A tryptophan on a loop is the landmark of this site, which otherwise consists largely of helices rich in aspartate and glutamate, with a patch of aromatic and aliphatic side chains among them. The target is an NDRG family protein from Erysipelotrichaceae.

Target sequence: MSSNLKNKIKLYFDQNWYDETIPDEVRERYDDEFESIIKEYKWNNVYPVLKDILINDCNDEASIVNWCHHFWDYALIYEYKVPNPEMLVAYLYSKVDIVNNSDAFDILDTIAISVLPINLMETPCYAANADPKIQHRIEDLKSGKIQF

The starting design is a 79-residue minibinder: VKVESETRVRFRIDGGRSADIFIFFKFNIDPDTVIVILIHIRIRFDDDDNVTILIKIKIRVNDDVKTFYFTFHFNLDDL

Folding the sequences together gives this model.
């Protein structure tokens, strides 16, 4: 995995999509640049870099939520497979307090819809949060018993 | 010619400070065209009745994606 690829991706993923000071055309150019990266390198080579950014460079809840905003719409728009999607969901829930942060709850719920084989007529985050396998992974991640 | 479609809509309202609307459309147009449209609308309020509306529209036609942003700022007292 090239550090050059990671730096290219971070130019896009480090931008707060909700930052009102960024002109709309500049935001569009960031998405165009990321789209070009996906076309050049292919999703199978891009996703491991996104995972690396999530694990190693998103150091607080706000940065994780921002990562989710950039990730979910590409995962959903392209309908790309994510390796071990239950583990991704469990990791995000282990890092973000969905009980006390409704913004985080909604974006994590959207990611669960995008990556899990869940009935769209249900609220997936409740279904994922109630799933004993996902809960067990969350507990193991928080205690350090397993790693993402 | 056959057209198949899927639509998803989701709303969130956060204690009077913001609302999010997520809309997903997918169309399969025979023989070989897929169109997917994602719309994310975020409405944010502050204590001074300032409103920001941020709209993200992402459109996929087969393997090509384009994203559009529309940002609106106004004060409720100006309406």

Five binder strands face the site, covering the target's Trp17, its hydrophobic Leu76, Ile77 and Tyr78, and the surrounding acids. All structures and changes in binding here come from computer prediction, not from experiment. Each design adds swaps to the running best, initially the starting design, and they carry forward only if the prediction improves.

What do R8Q, F22L and K66I do on strands 1, 2 and 5? Together they are predicted to diminish binding greatly. The binder's Arg8 only grazes the target to begin with, and Leu22 still rests on target Trp72. However, binder Ile66 cannot keep the lysine's salt bridge to Asp32, and binder Arg44 loses its bridge to Glu20, so lost charge pairing may be responsible.

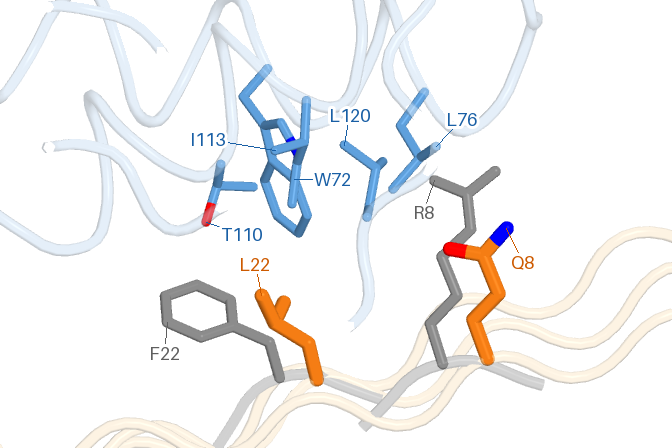
F22L and R8Q, with old side chains in gray, new ones in orange, and target residues including Trp72, Leu76 and Ile113 in blue. Each close-up shows one of several predicted models, with close polar atoms joined by dashes; a bond that most other predictions lack is treated as absent in the text.

How does strand 5 respond to T67V and T71I? The calculation strongly disfavors the pair. Beforehand, binder Thr67 lies against target Asp31 and binder Thr71 hydrogen-bonds to Asp24. Afterward the binder cannot be placed reliably, so its new contacts are unknown. Both swaps remove a hydroxyl, which plausibly suits this acidic helix better than plain hydrocarbon does.

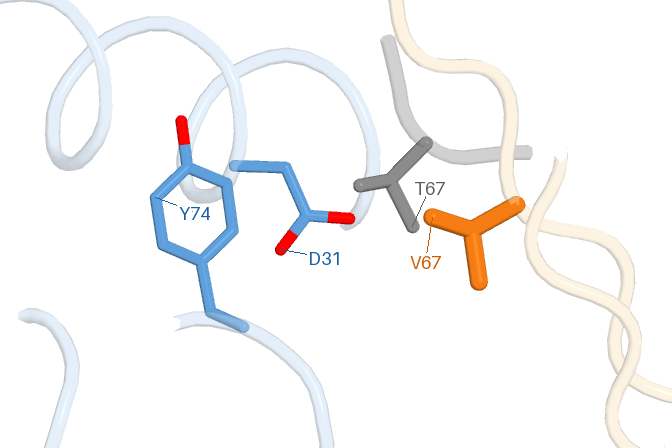
T67V beside target Asp31 and Tyr74.

What about H40I, K56Y and F70L, on strands 3, 4 and 5? This design is predicted to bind worse. Binder position 40 moves its contact from target Trp17 to Trp72, while position 70 stays peripheral. Binder Tyr56 still meets Trp17 but offers Asp73 a hydrogen bond in place of a salt bridge, a possible cost beside a negative charge.

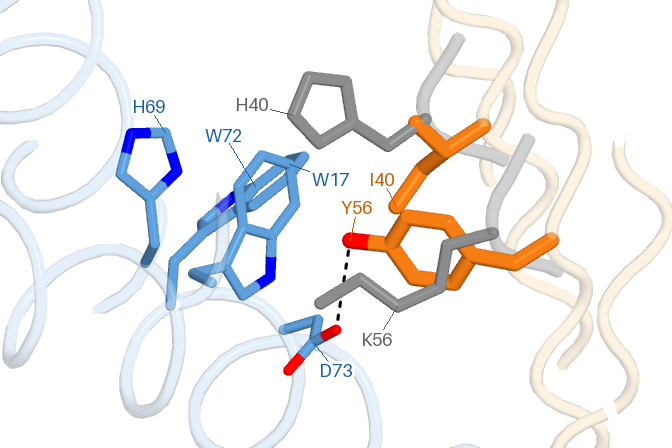
K56Y and H40I near target Trp17, Trp72 and Asp73.

Suppose strand 2 takes F24L while strand 5 takes D64S and V65A? The combination is predicted to be harmful. Binder Leu24 keeps the contact with target Leu76, but Ser64 reduces a salt bridge with target Lys39 to a hydrogen bond. Binder Ala65 gains a backbone hydrogen bond with Tyr78 yet no longer reaches Glu35 or Ile77. The smaller side chains may simply cover the site less well.

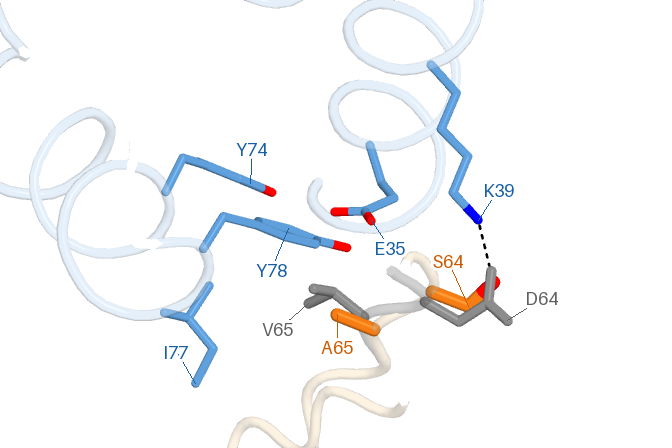
V65A and D64S with target Glu35, Lys39, Ile77 and Tyr78.

Do K26R on strand 2 and F68L on strand 5 make a difference? They are predicted to be harmless but bring no gain, so neither is kept. Binder Arg26 reproduces the lysine's packing and salt bridge with target Glu79, as another long cation might. Binder position 68 only brushes Glu28 either way.

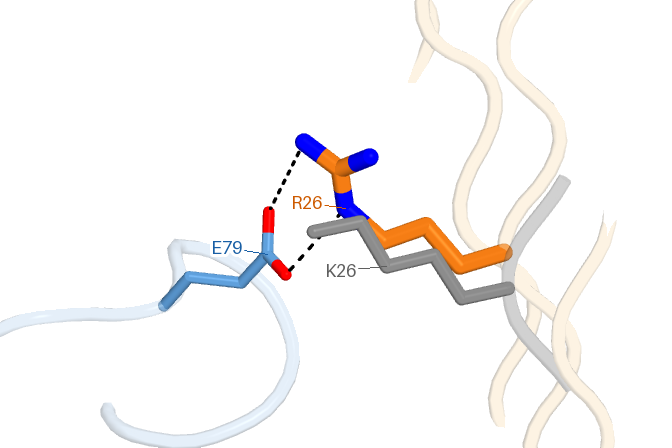
K26R next to target Glu79.

What follows from D14Y on strand 1 and F22Y on strand 2? The pair is predicted to boost binding, and this design becomes the running best. Binder Asp14 hydrogen-bonds to target Ser102 but sits near the like-charged Asp103, whereas the tyrosine lies against Ser102 and Asp106. Binder Tyr22 stays on Trp72, and binder Arg12 gains a salt bridge to Asp109. Relief of repulsion is a reasonable explanation, though neither swap is tested alone.

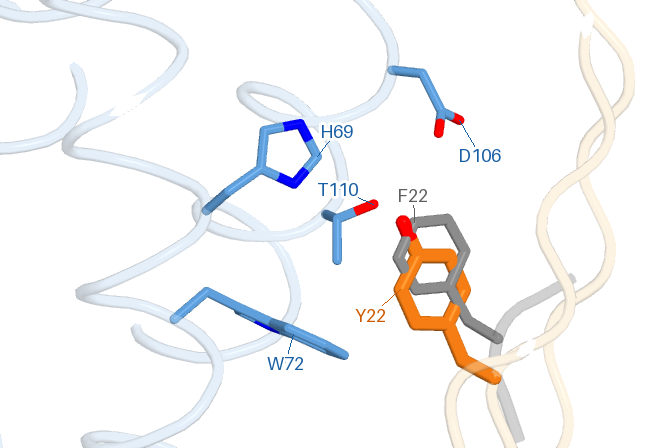
F22Y among target His69, Trp72, Asp106 and Thr110.

Where do R8E and Y14R on strand 1, with R42K on strand 3, lead? Predicted binding is about level, and the running best stands. Binder position 8 loses only a glancing contact, Arg14 turns to target Phe105, and Lys42 keeps target Trp17 while pairing with Asp103 and Asp106. Binder Arg12 lets go of Asp106, so gains and losses may cancel.

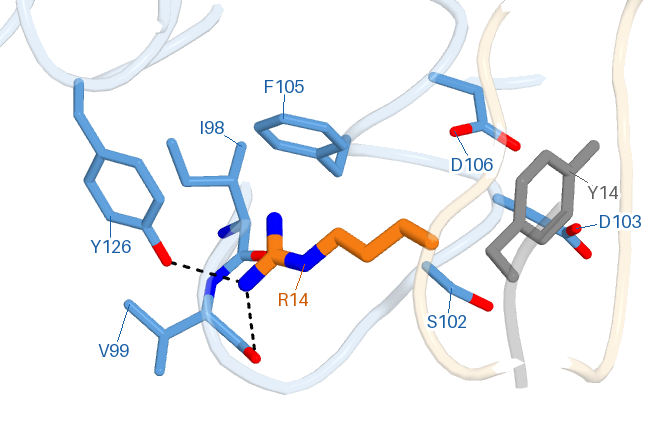
Y14R near target Ser102, Asp103, Phe105 and Asp106.

How do R10H on strand 1 and T71K on strand 5 fare? They are predicted to be very harmful. In the running best, binder Arg10 pairs with target Asp106 and Asp109 and hydrogen-bonds to Thr110, while binder Thr71 holds Asp24. The variant yields no trustworthy arrangement to compare. Lysine complements aspartate in charge, but it may be too long to reproduce threonine's close hydrogen bonding.

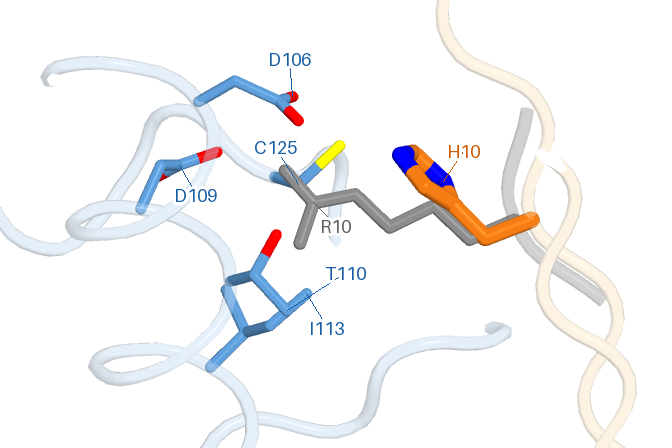
R10H, laid onto the earlier design's pose, with target Asp106, Asp109 and Thr110.

What happens with R42K and R44F on strand 3 and R60V on strand 4? The design is predicted to bind far worse. Binder Lys42 adds target Tyr18 to its Trp17 contact, but Phe44 can only lean on target Glu20, where arginine forms a salt bridge. Binder Arg60 spans Ile77 and Tyr78, hydrogen-bonds to the Ile77 backbone and pairs with Glu79, while valine merely touches Ile77. The lost reach and charge probably matter.

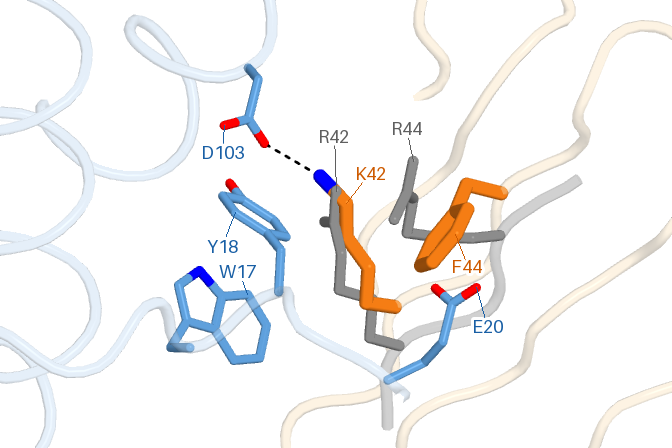
R42K and R44F beside target Trp17, Tyr18, Glu20 and Asp103.

And R10E on strand 1 with D64E on strand 5? The calculation is essentially indifferent, so the running best is unchanged. Binder Glu64 preserves the salt bridge to target Lys39. Glu10 gives up the arginine's bridges to target Asp106 and Asp109, while binder His40 gains a hydrogen bond to Asp73. Binder Arg10 thus seems dispensable, which casts suspicion on T71K in the earlier pairing with R10H.

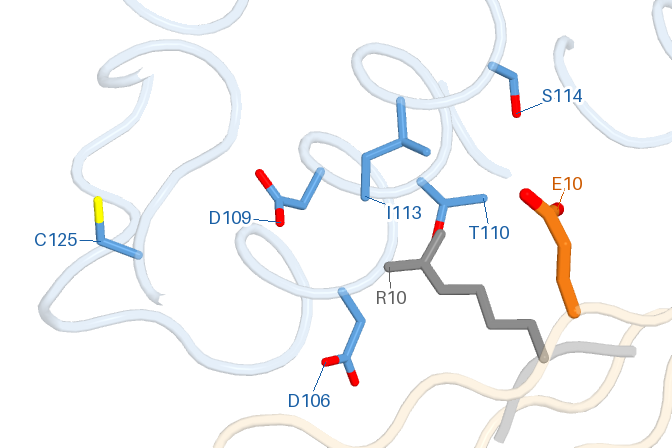
R10E with target Asp106, Asp109, Thr110 and Ser114.

What is the effect of V36L and I37K on strand 3 plus T71H on strand 5? Predicted binding falls steeply. Before the swaps, binder Val36 sits on target Ile77, binder Ile37 hardly reaches it, and Thr71 hydrogen-bonds to target Asp24. No dependable complex emerges afterward. Losing the threonine is again a suspect, although a charge at position 37 could also disturb the binder's own fold.

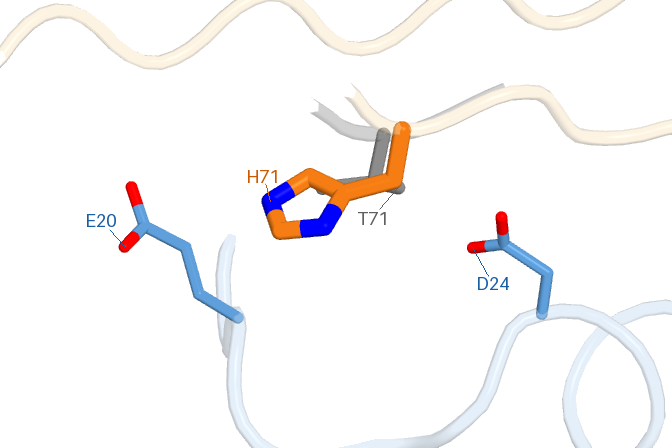
T71H near target Glu20 and Asp24.

What comes of R44K on strand 3 with K56P and R60L on strand 4? This set is heavily disfavored by the calculation. The original binder residues form salt bridges to target Glu20, Asp73 and Glu79, respectively, and the variant's placement is too uncertain to read. Besides the loss of positive charge, proline lacks the backbone NH used in strand pairing and may distort the sheet.

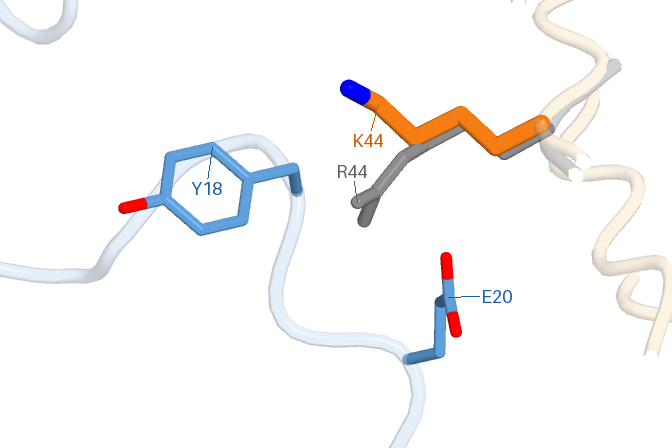
R44K, overlaid on the earlier design's pose, beside target Tyr18 and Glu20.

How do R10E, R42Y and F70R, on strands 1, 3 and 5, work out? The design is predicted to bind better, and all three swaps enter the running best. Binder Glu10 again surrenders the arginine's salt bridges. Tyr42 extends its position's contact from target Trp17 to Tyr18, and binder Arg70 turns a marginal position into a salt bridge with Glu28. A ring among aromatics and a cation beside an acid could each help, but their shares cannot be separated.

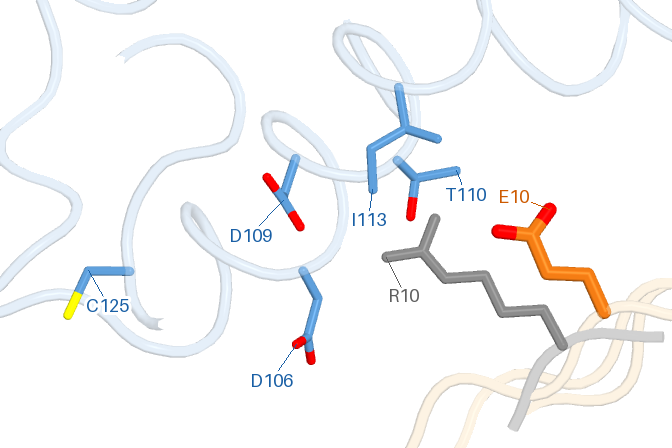
R10E alongside target Asp106, Asp109, Thr110 and Ile113.

What if F24H on strand 2 accompanies K66Q on strand 5? They are predicted to diminish binding sharply. Binder Phe24 now lies against target Glu79, whereas histidine finds no lasting partner. Binder Gln66 drops the salt bridge to Asp32 and only skims Glu35. Both designs that remove Lys66 from the binder fare very poorly, suggesting that its charge matters, though each includes other swaps.

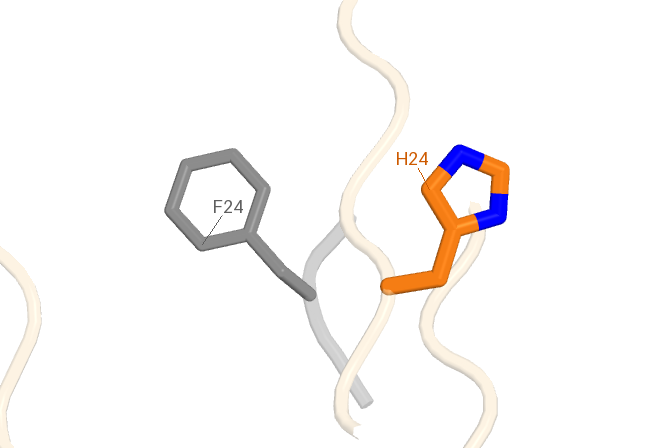
F24H, with the old binder laid onto the new pose and no target residue near enough to draw.

Where does the binder stand after F24Y on strand 2, K58E on strand 4 and D63N in a loop? It is predicted to bind much worse. Binder Tyr24 meets target Leu76 and hydrogen-bonds to Glu79, and position 63 remains at the fringe. Binder Glu58 keeps the lysine's packing but replaces its salt bridge to Asp31 with a negative charge close to Asp31, Glu35 and Asp73. Repulsion is the likeliest cause.

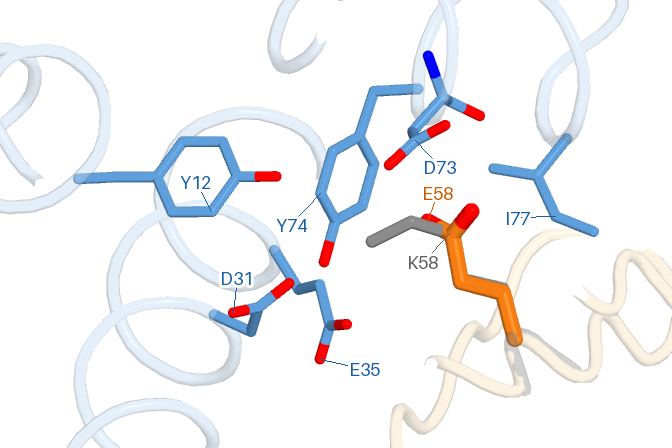
K58E among target Asp31, Glu35, Asp73, Tyr74 and Ile77.

What do Y14K, V36I and K58W bring to strands 1, 3 and 4? The calculation disfavors them by a wide margin. Binder Lys14 loses the tyrosine's contact with target Asp106, while Ile36 reaches target Glu79 as well as Ile77. Binder Trp58 covers the lysine's neighbors but forms neither its salt bridge to Asp31 nor its hydrogen bond to Tyr74. Bulk apparently cannot stand in for charge here, though binder Arg70 also loses its bridge to Glu28.

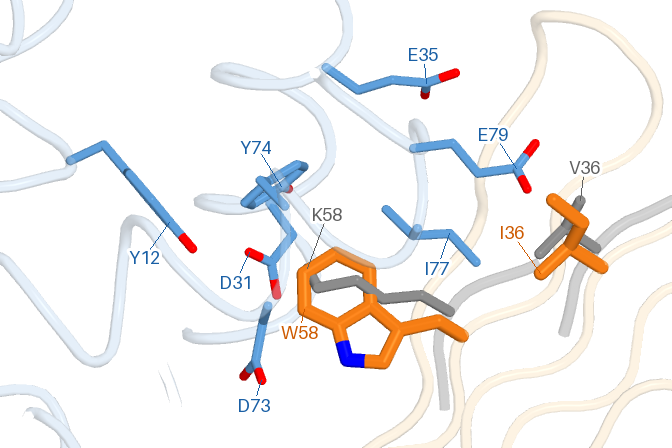
K58W and V36I with target Asp31, Asp73, Tyr74, Ile77 and Glu79.

How about R12M, K26F and R60M, on strands 1, 2 and 4? They are predicted to be severely harmful. Binder Arg12's links to target Asp109 and Thr110 disappear, as do the salt bridges from binder Lys26 and Arg60 to Glu79. The replacements rest on target Asp106, Leu76 and Ile77, respectively, and the binder shifts on the site. Those charges may help hold it in register.

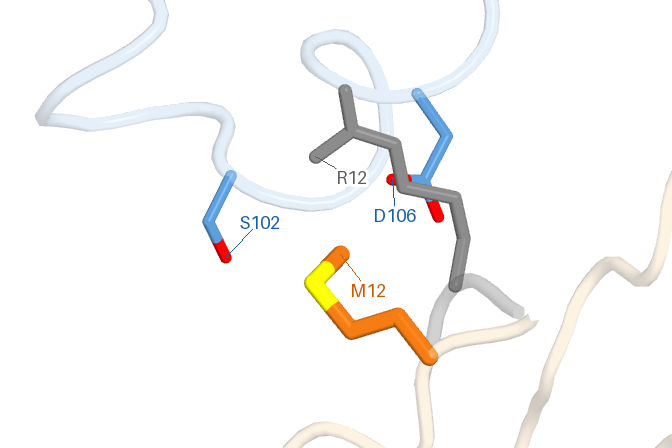
R12M near target Ser102 and Asp106, with the old binder laid onto the new pose.

The best design overall carries R10E, D14Y, F22Y, R42Y and F70R. It is predicted to bind far better than the starting design, and its interface is modelled with confidence.

Final sequence: VKVESETRVEFRIYGGRSADIYIFFKFNIDPDTVIVILIHIYIRFDDDDNVTILIKIKIRVNDDVKTFYRTFHFNLDDL

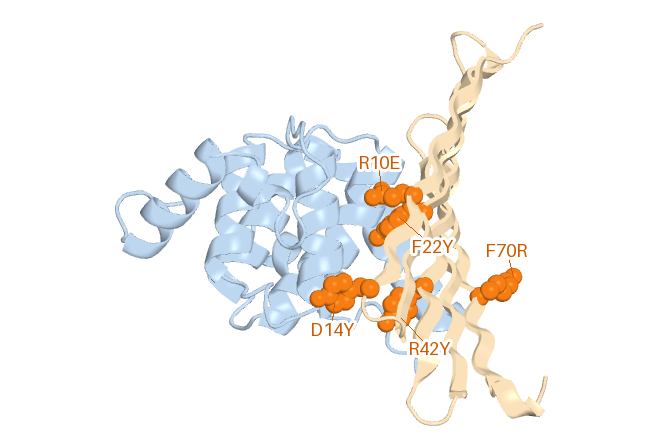
The whole final complex, with the target in pale blue, the binder in pale orange and the side chains that differ from the start as orange spheres.

The predictions favor a binder that meets this target's acids with well-placed positive charges. Binder Lys58 pairs with target Asp31, Lys56 with Asp73, Lys26 and Arg60 with Glu79, Lys66 with Asp32, Arg70 with Glu28, and Arg12 with Asp109. Arginine also appears acceptable at binder position 26, while position 64 suits either acidic side chain, opposite target Lys39. Along strand 5, the favored designs keep hydroxyl-bearing Thr67, Tyr69 and Thr71 against the target's acidic helix, and every design that replaces Thr71 loses a reliable placement.

Packing completes the modelled interface. Binder Val36, Leu38 and Val65 cover the target's Leu76 to Tyr78 patch, with the binder's aromatic Tyr22 and Phe24 alongside. Binder Tyr42 meets target Trp17 and Tyr18, and binder Tyr14 lies on Asp106.

The calculations argue against an acid at binder position 58 and probably 14, uncharged replacements at 56, 58, 60 and 66, and proline within a strand. Not every salt bridge seems necessary, since the best design does without those of binder Arg10. Because the swaps come in groups, these preferences are inferences, firmest where different designs point to the same position.